# Side-chain swaps in a nanobody against HlyD

Our target is a bacterial protein annotated as secretion protein HlyD. The site we care about combines a loop bearing lysine and proline, neighbouring methionines, and a positively charged patch.

Here is the target: MNYKTLTLTLLLGLATHTNLQAEEMMHHEGHDMSQTGEMSEQAAMVMTKGVITRLDEGSGKVGIKHEAIENLKMPAMTMVFRVADPALLQDLKVGDAVRFHAENPAGKLTVTAIQPQ

And here is our starting nanobody: DVQLVESGGGLVQPGGSLRLSCAASGFTGGIVAMGWFRQAPGKEREFIGSISWSGGLDFYAVSEKGRFTISRDNSKNTLYLQMNSLRPEDTAVYYCAAVAADPDGDAPKYWGQGTLVTVSS

A model of the two together, with the target as the first chain:
């Protein structure tokens, strides 16, 4: 068939990975220390639900009352995040329901993707 | 001086219970959340659960449902892990972690040194 489900193989962010999938087909070869390439792809796919509580476009920060953030192992709470790109906040308003991805590199809690639900 | 000190580990028989404590000190800007992890010999560190410090909301790994309960006592700045119906597979070093509040808006993460739990007959 024409879809190659392989795109899902990168899902299990947490841990490993289990690619769930299938196999198709590929050999992979690649290089690898696999670990390196895999990890970055998986981390980008975890999205968390929340509601915007504060927007500070001038300092590049956003407040979110969020559900548990699985990739960070953080429980539901309200936090202020840096944003990776101020343009991410451009169409958002306080009170919007959103889905977002956050990381905490070196303790700098950062939203890297965010969109309206 | 940020410090997390776990205690309460030890040897326990299968089916038994154990309560771990983690005393937090030195968090002058406050604590955002705390949690428990464990690492069995030869395995990667595994998340057990976490709790928000001001709101008390918890978040557990699916695999530990029903046997483990996290709680906190903010007046003592102490996190607890109650473990029931223990099995040999629960043998591990148990680590406490905390995410600190920082006046600059950062959320750095800190780890304790661990306490060993051995489940064996």
């Amino acid at each position: 068939m024409n879809y190659k489900t392989l795109t899902l193989t990168l899902l299990l962010g947490l841990a490993t990975h289990t690619n769930l999938q299938a196999e198709e087909m590929m050999h992979h070869e690649g290089h690898d220390m696999s670990q390196t390439g895999e990890m970055s792809e998986q981390a980008a796919m975890v999205m968390t639900k929340g509601v915007i509580t504060r927007l500070d476009e001038g300092s590049g920060k956003v407040g979110i009352k969020h559900e548990a953030i699985e990739n960070l192992k953080m429980p539901a709470m309200t936090m202020v995040f840096r944003v990776a790109d101020p343009a991410l906040l451009q169409d958002l308003k306080v009170g919007d329901a959103v889905r977002f991805h956050a990381e905490n590199p070196a303790g700098k809690l950062t939203v890297t993707a965010i969109q309206p639900q | 001086d940020v410090q997390l000190v776990e205690s309460g580990g030890g040897l326990v028989q299968p089916g038994g219970s154990l309560r771990l404590s983690c005393a937090a000190s030195g968090f002058t800007g406050g604590i955002v959340a705390m949690g428990w992890f464990r690492q069995a010999p030869g395995k990667e560190r595994e998340f057990i659960g976490s709790i928000s410090w001001s709101g008390g909301l918890d978040f557990y790994a699916v695999s530990e449902k029903g046997r483990f309960t996290i709680s906190r006592d903010n007046s003592k700045n102490t996190l607890y892990l109650q473990m029931n119906s223990l099995r040999p597979e629960d043998t591990a070093v148990y680590y406490c972690a905390a995410v600190a509040a920082d006046p600059d808006g950062d959320a750095p993460k800190y780890w304790g040194q661990g306490t060993l739990v051995t489940v064996s007959s």

All the structures and binding changes we discuss are computed, not measured. Numbering runs sequentially along each chain, without an antibody scheme.

At the start, the nanobody's framework and first two binding loops, CDR1 and CDR2, gather around the target stretch from A68 to M79. Its third loop, CDR3, reaches target R82 and the loop from N104 to L109. Each round makes one or two swaps in the nanobody and compares the result with the current lead, our best design so far.

## Round 1: A to L at position 33

If we swap A to L at position 33, the predicted verdict for binding is severe impairment. This CDR1 alanine rests against target P75, and with leucine there is no reliable placement of the nanobody. The likely reading is that the proline ring leaves room for a methyl group and little more. We keep alanine.

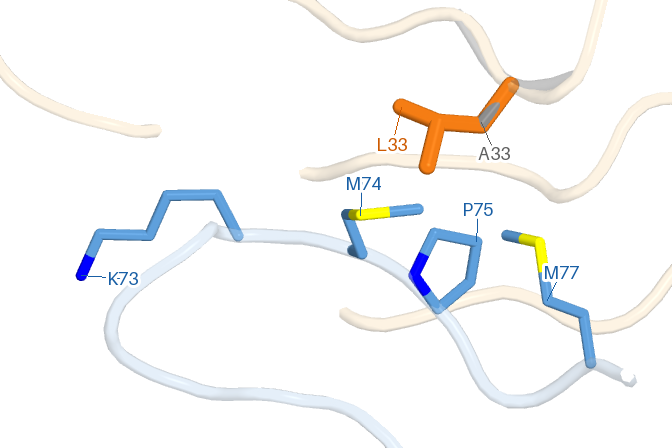
A to L at position 33, overlaid on the earlier pose, with the old side chain gray, the new one orange, and target K73, M74, P75 and M77 blue. Only one of the repeated predictions is pictured each time, with dashes for its possible hydrogen bonds; a bond that most other predictions lack is treated as absent in the text.

## Round 2: V to L at position 32 and S to T at position 52

One would expect the variant with V to L at position 32 and S to T at position 52 to bind far more weakly than the current lead. In CDR1, V32 touches target M77 and M79, while S52 in CDR2 meets target P75. Each swap adds just one carbon, yet the complex becomes uncertain. We cannot divide the blame from this round, and we drop the pair.

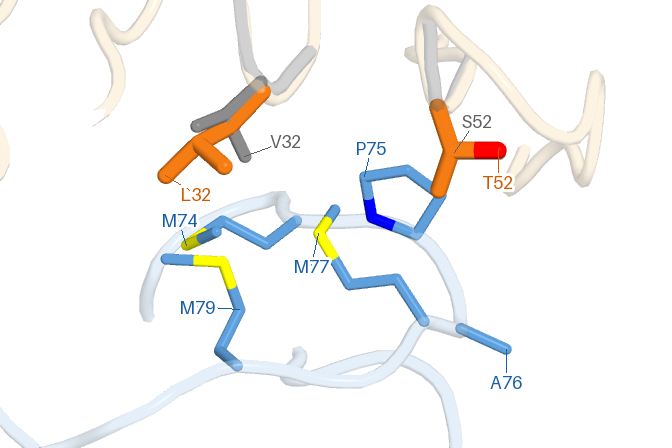
V to L at position 32 and S to T at position 52, overlaid on the earlier pose near target P75, M77 and M79.

## Round 3: A to P at position 107

The A to P swap at position 107 badly compromises predicted affinity. This CDR3 alanine hydrogen-bonds through its backbone to target N104 and G107, and leans on target L109. With proline, no dependable pose emerges. Proline lacks a backbone amide hydrogen and restricts the chain's shape, and either property could spoil that pairing. Alanine stays.

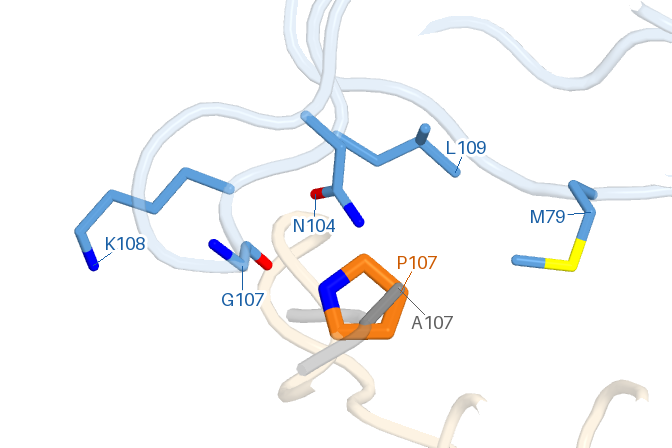
A to P at position 107, overlaid on the earlier pose near target N104, G107 and L109.

## Round 4: D to Y at position 104

So, D to Y at position 104 versus the current lead: the variant is predicted to bind much more weakly. The CDR3 aspartate only grazes target K61 and R82, but the tyrosine variant has no convincing pose. Perhaps a negative charge helps near these positive residues even without close contact, or perhaps the ring is too bulky. We keep aspartate.

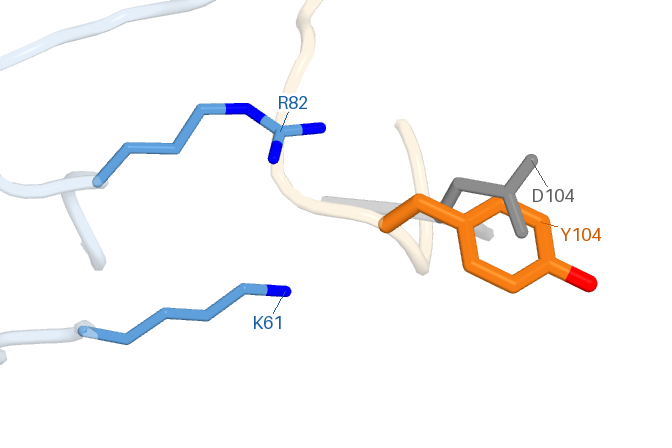
D to Y at position 104, overlaid on the earlier pose near target K61 and R82.

## Round 5: S to M at position 50 and D to N at position 106

If we introduce S to M at position 50 and D to N at position 106, the computed verdict is a large impairment. Binder S50 hydrogen-bonds to the backbone of target K73, and binder D106 forms salt bridges with target R82 and K108. Methionine removes the hydroxyl, asparagine removes the charge, and the variant cannot be placed reliably. Either loss could be responsible, and neither swap goes forward.

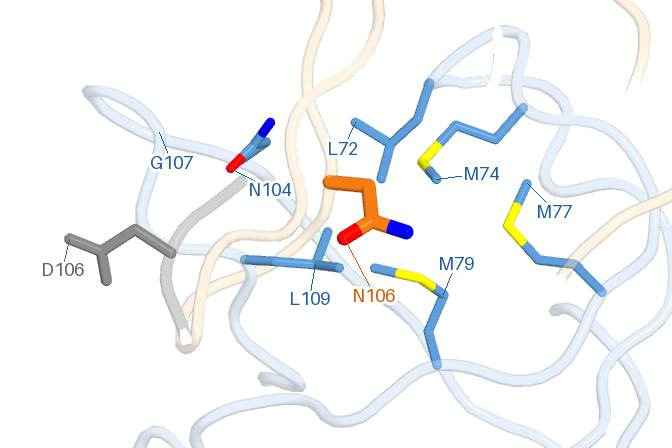
D to N at position 106, overlaid on the earlier pose, with target residues including M74, M79, N104 and L109.

## Round 6: P to S at position 108

One would expect P to S at position 108 to weaken binding relative to the current lead. The CDR3 proline just brushes target G107. Serine makes a hydrogen bond to target K108, but the nanobody sits in a different pose. Apparently the new bond does not pay for the rearrangement, so proline stays.

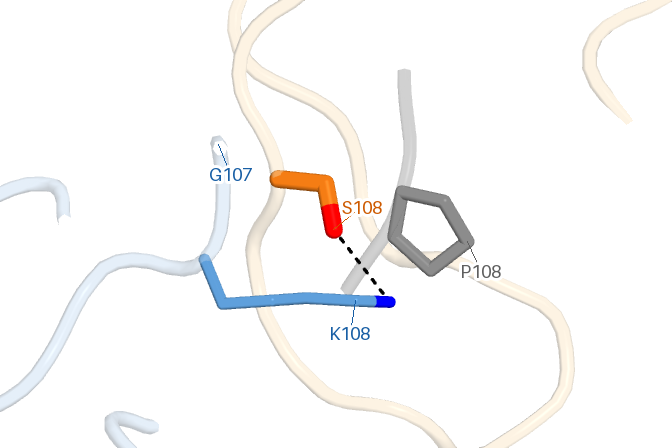
P to S at position 108, with target G107 and K108.

## Round 7: S to W at position 52

The S to W swap at position 52 sharply lowers modelled affinity. The small CDR2 serine fits against target P75, whereas tryptophan leaves the binding arrangement unresolved. Aromatic rings often stack well on proline, but they need space, and there seems to be little here. We keep serine.

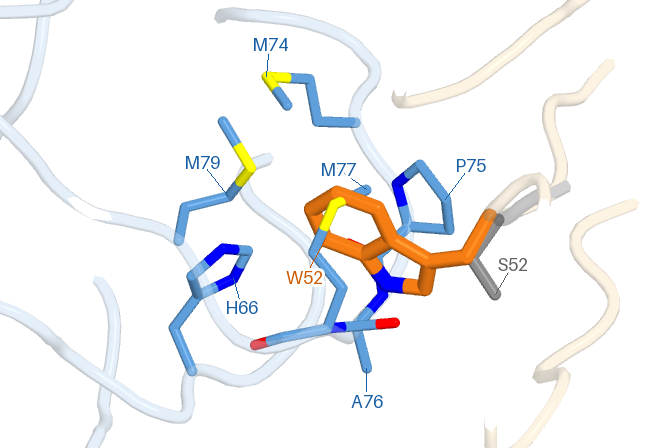
S to W at position 52, overlaid on the earlier pose near target H66, P75 and M77.

## Round 8: S to Y at position 52

So, S to Y at position 52 versus the current lead: predicted binding is far weaker. Tyrosine retains a hydroxyl, but carries it at the far end of a ring. Serine's fit against target P75 gives way to an uncertain complex, which again suggests a size limit. The lead is unchanged.

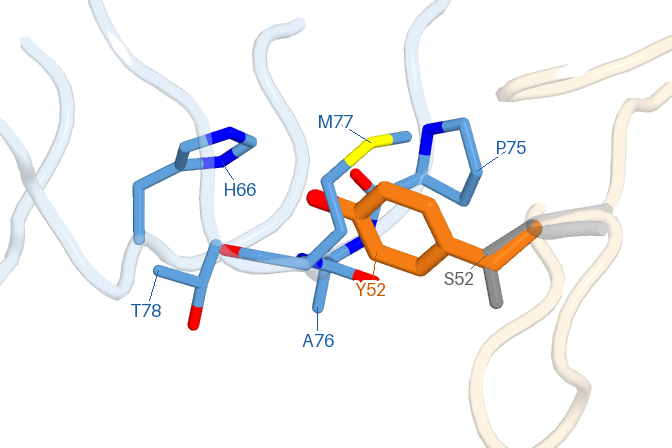
S to Y at position 52, overlaid on the earlier pose near target P75, A76 and M77.

## Round 9: D to W at position 58

If we swap D to W at position 58, the predicted verdict is heavy impairment. This CDR2 aspartate hardly reaches target P75, yet with tryptophan we get no trustworthy pose. So faint a contact doesn't explain the loss, although a large ring might disturb the loop. We set tryptophan aside.

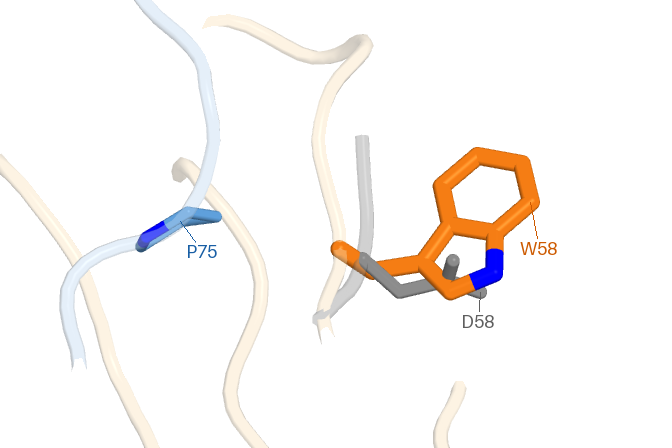
D to W at position 58, overlaid on the earlier pose near target P75.

## Round 10: V to L at position 32

One would expect V to L at position 32, on its own, to give tighter binding than the current lead. Valine touches target M77 and M79, while leucine, in a shifted pose, settles against M79. Its longer hydrocarbon chain may fit that flexible methionine better. This also points to T52, alone or in combination, as the trouble in round 2. We carry L32 forward.

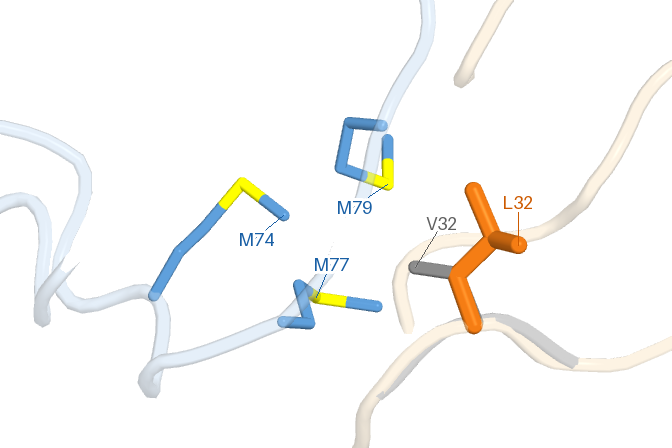
V to L at position 32, with target M74, M77 and M79.

## Round 11: A to Y at position 101

The A to Y swap at position 101 compromises predicted affinity. The pose shifts, but neither residue at this CDR3 position holds a consistent contact with the target, so the contacts offer no explanation. Our lead keeps its alanine.

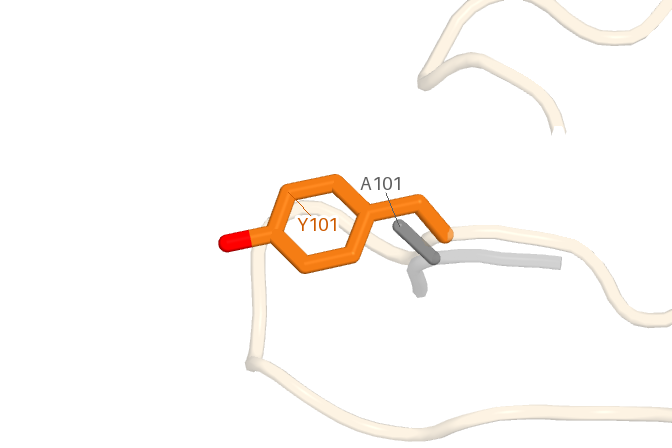
A to Y at position 101, with no target residue close enough to draw.

## Round 12: I to Q at position 51

So, I to Q at position 51 versus the current lead: the variant is expected to bind far more weakly. Both residues only skim target P75. The pose moves, and binder D104 even gains a backbone hydrogen bond to target K61. Isoleucine here usually faces a nanobody's core, so polar glutamine may undermine the support for CDR2. We keep isoleucine.

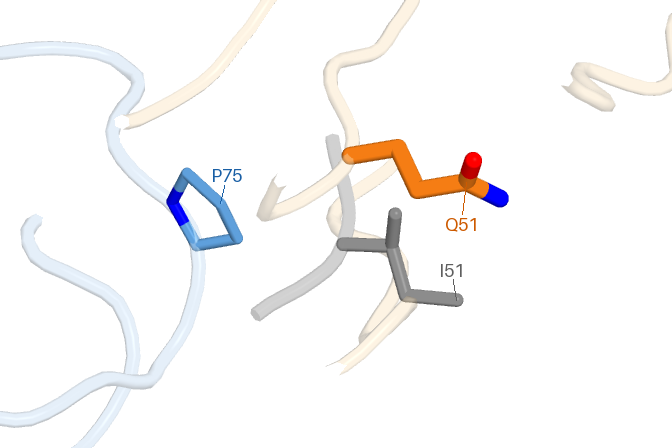
I to Q at position 51, with target P75.

## Round 13: A to H at position 107

If A to H at position 107 is introduced, the modelled verdict is a steep loss of binding. Alanine lies close against target N104, G107 and L109, while histidine yields no credible pose. Unlike proline, histidine keeps its backbone amide hydrogen, so we may suspect crowding by the side chain. Alanine remains.

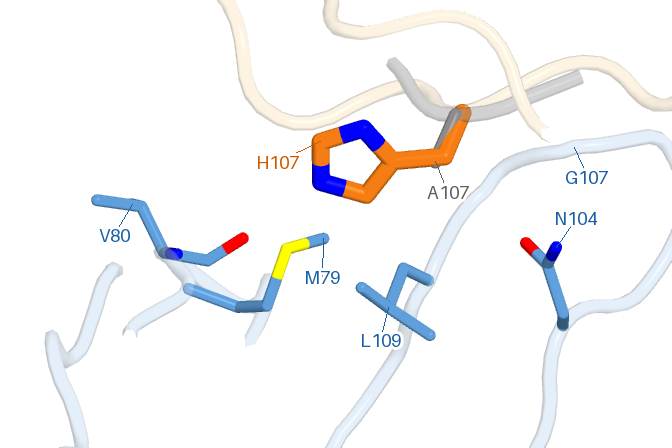
A to H at position 107, overlaid on the earlier pose near target M79, N104, G107 and L109.

## Round 14: L to R at position 57

One would expect the variant with L to R at position 57 to bind more weakly than the current lead. The CDR2 leucine covers target A76. Arginine makes only glancing contact with target P75 and A76, and as the pose shifts, binder S52 loses its packing against that proline. A charged group probably suits this small nonpolar patch poorly. We keep leucine.

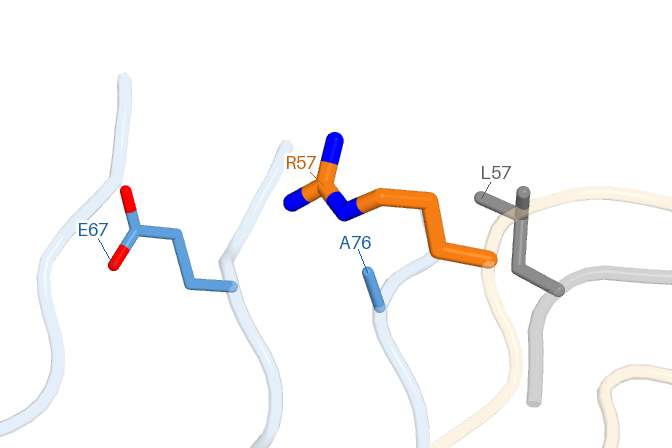
L to R at position 57, with target E67 and A76.

## Round 15: A to L at position 107

The A to L swap at position 107 greatly reduces computed affinity. Leucine is chemically a natural partner for target L109, but in place of alanine's packing and backbone bonds we get an unresolved complex. Taken with proline and histidine, this suggests that the backbone can approach only when the side chain is small. Alanine stays.

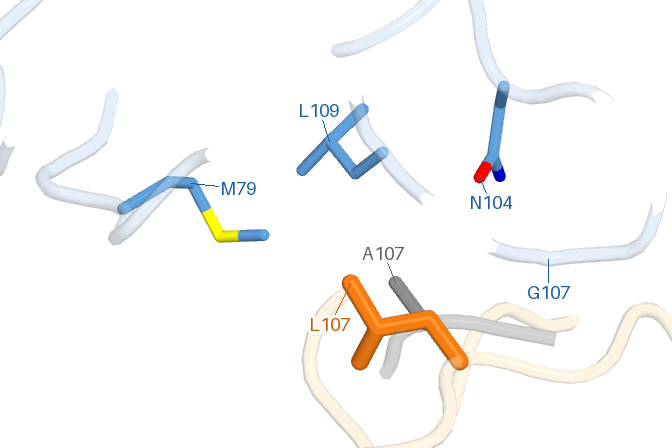
A to L at position 107, overlaid on the earlier pose near target M79, N104, G107 and L109.

## Round 16: D to T at position 58

So, D to T at position 58 versus the current lead: the variant is predicted to bind more tightly. Threonine, like aspartate, scarcely meets target P75. But the pose shifts, bringing binder L32 onto target M77 and binder A33 onto target M74. The benefit therefore looks indirect: compact, strand-friendly threonine may settle CDR2 in a way bulky tryptophan cannot. T58 joins L32 in the lead.

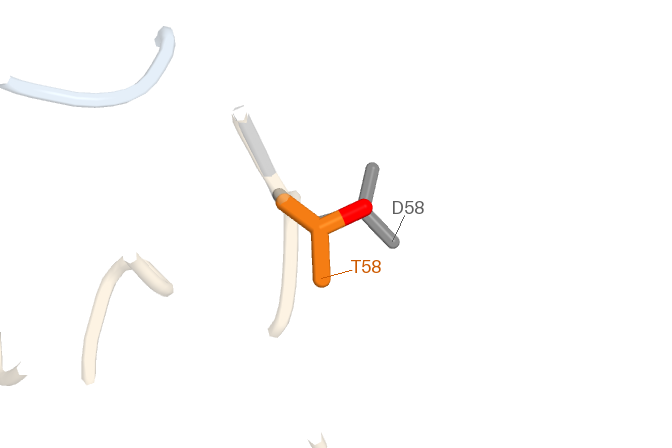
D to T at position 58, with the old binder overlaid on the new pose and no target residue close enough to draw.

## Round 17: A to Y at position 101

If we introduce A to Y at position 101 into this lead, the predicted verdict is severe impairment. As before, neither residue has a lasting partner on the target. This time the shifting pose also pulls binder L32 off target M77, which may account for part of the cost. The lead stands.

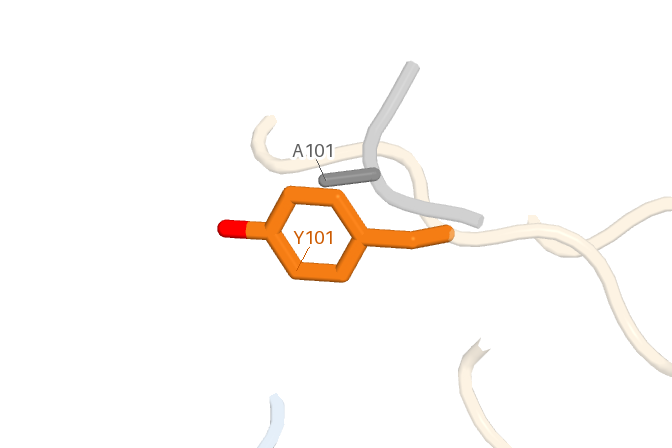
A to Y at position 101, with no target residue near enough to show.

## Round 18: A to Y at position 101 and P to T at position 108

One would expect the variant with A to Y at position 101 and P to T at position 108 to bind more tightly than the current lead. Where alanine had no steady partner, tyrosine lies against target V80 and hydrogen-bonds to its backbone. Threonine only brushes target G107, as proline did, along with target K108.

The pose shifts and contacts are traded. Binder A107 gives up its bonds to target N104 and G107 and its packing against target L109. In exchange, binder L32 meets target M79, binder V99 meets target L109, and binder D102 forms a salt bridge with target K108.

Since tyrosine alone fares badly, replacing the rigid proline plausibly frees CDR3 to put the ring to use. We have no variant with T108 alone, so the credit goes to the pair, and both go forward.

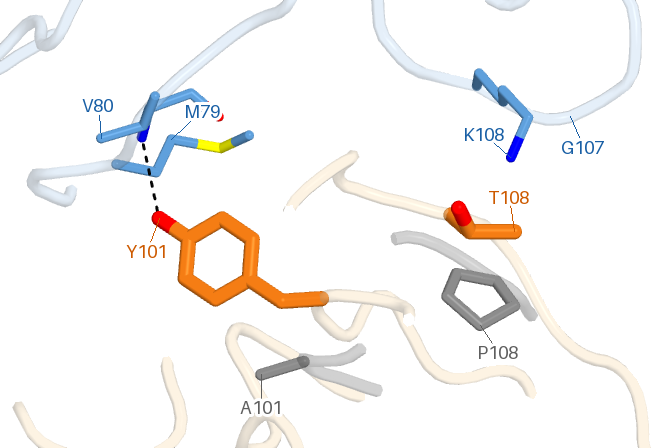
A to Y at position 101 and P to T at position 108, with target M79, V80, G107 and K108.

## Round 19: Y to G at position 101

The Y to G swap at position 101 severely compromises predicted affinity. Glycine loses the hold on target V80, and the contacts just gained by binder L32, V99 and D102 vanish too. In the shifted pose, binder D104, G105 and A107 pick up bonds to target K61, L109 and N104 respectively, but these don't compensate. We can infer that, with T108 present, tyrosine anchors the loop. We keep it.

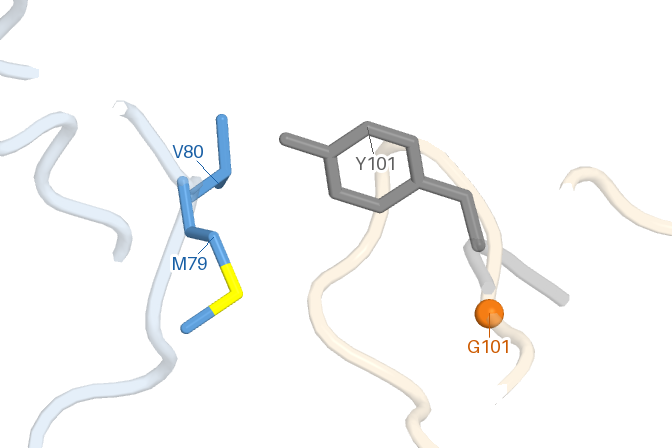
Y to G at position 101, with target M79 and V80.

## What this target wants from a binder

Our best design is the lead from round 18, carrying L32, T58, Y101 and T108. Its interface is confidently modelled, and it is predicted to bind far better than the start.

Here is its sequence: DVQLVESGGGLVQPGGSLRLSCAASGFTGGILAMGWFRQAPGKEREFIGSISWSGGLTFYAVSEKGRFTISRDNSKNTLYLQMNSLRPEDTAVYYCAAVAYDPDGDATKYWGQGTLVTVSS

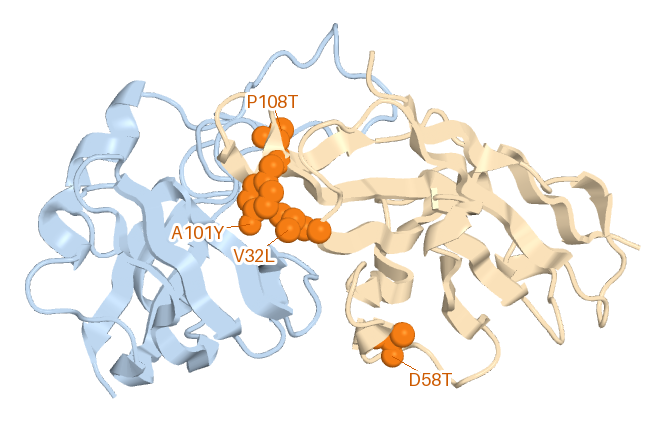
The whole final complex, with the target pale blue, the binder pale orange, and side chains that differ from the start as orange spheres.

Around target K73 and P75, the predictions favor a close fit. Binder F37, F47 and F59 pack against the lysine, and binder S50 hydrogen-bonds to its backbone. Small side chains at binder positions 33 and 52 accommodate the proline. Nearby, they favor leucines, at binder position 32 for target M77 and M79 and at 57 for target A76, with hydrophobic I51 and compact T58 apparently supporting CDR2.

In CDR3, they favor V99 against target M74 and L109, and Y101, accompanied by T108, against target V80. Acidic side chains suit the positive patch: binder D102 pairs with target K108, and binder D106 with target K61, R82 and K108. The backbone contributes too, with binder D104 and G105 bonding to target K61, binder A107 to target L109, and binder K109 to target G107.

The predictions argue against bulk at binder positions 33, 52 and 107, large rings at 58 and 104, glutamine at 51 and arginine at 57. They also favor judging a loop's residues together: tyrosine at 101 lowers predicted binding while the binder has proline at 108, yet holds the target when threonine is there.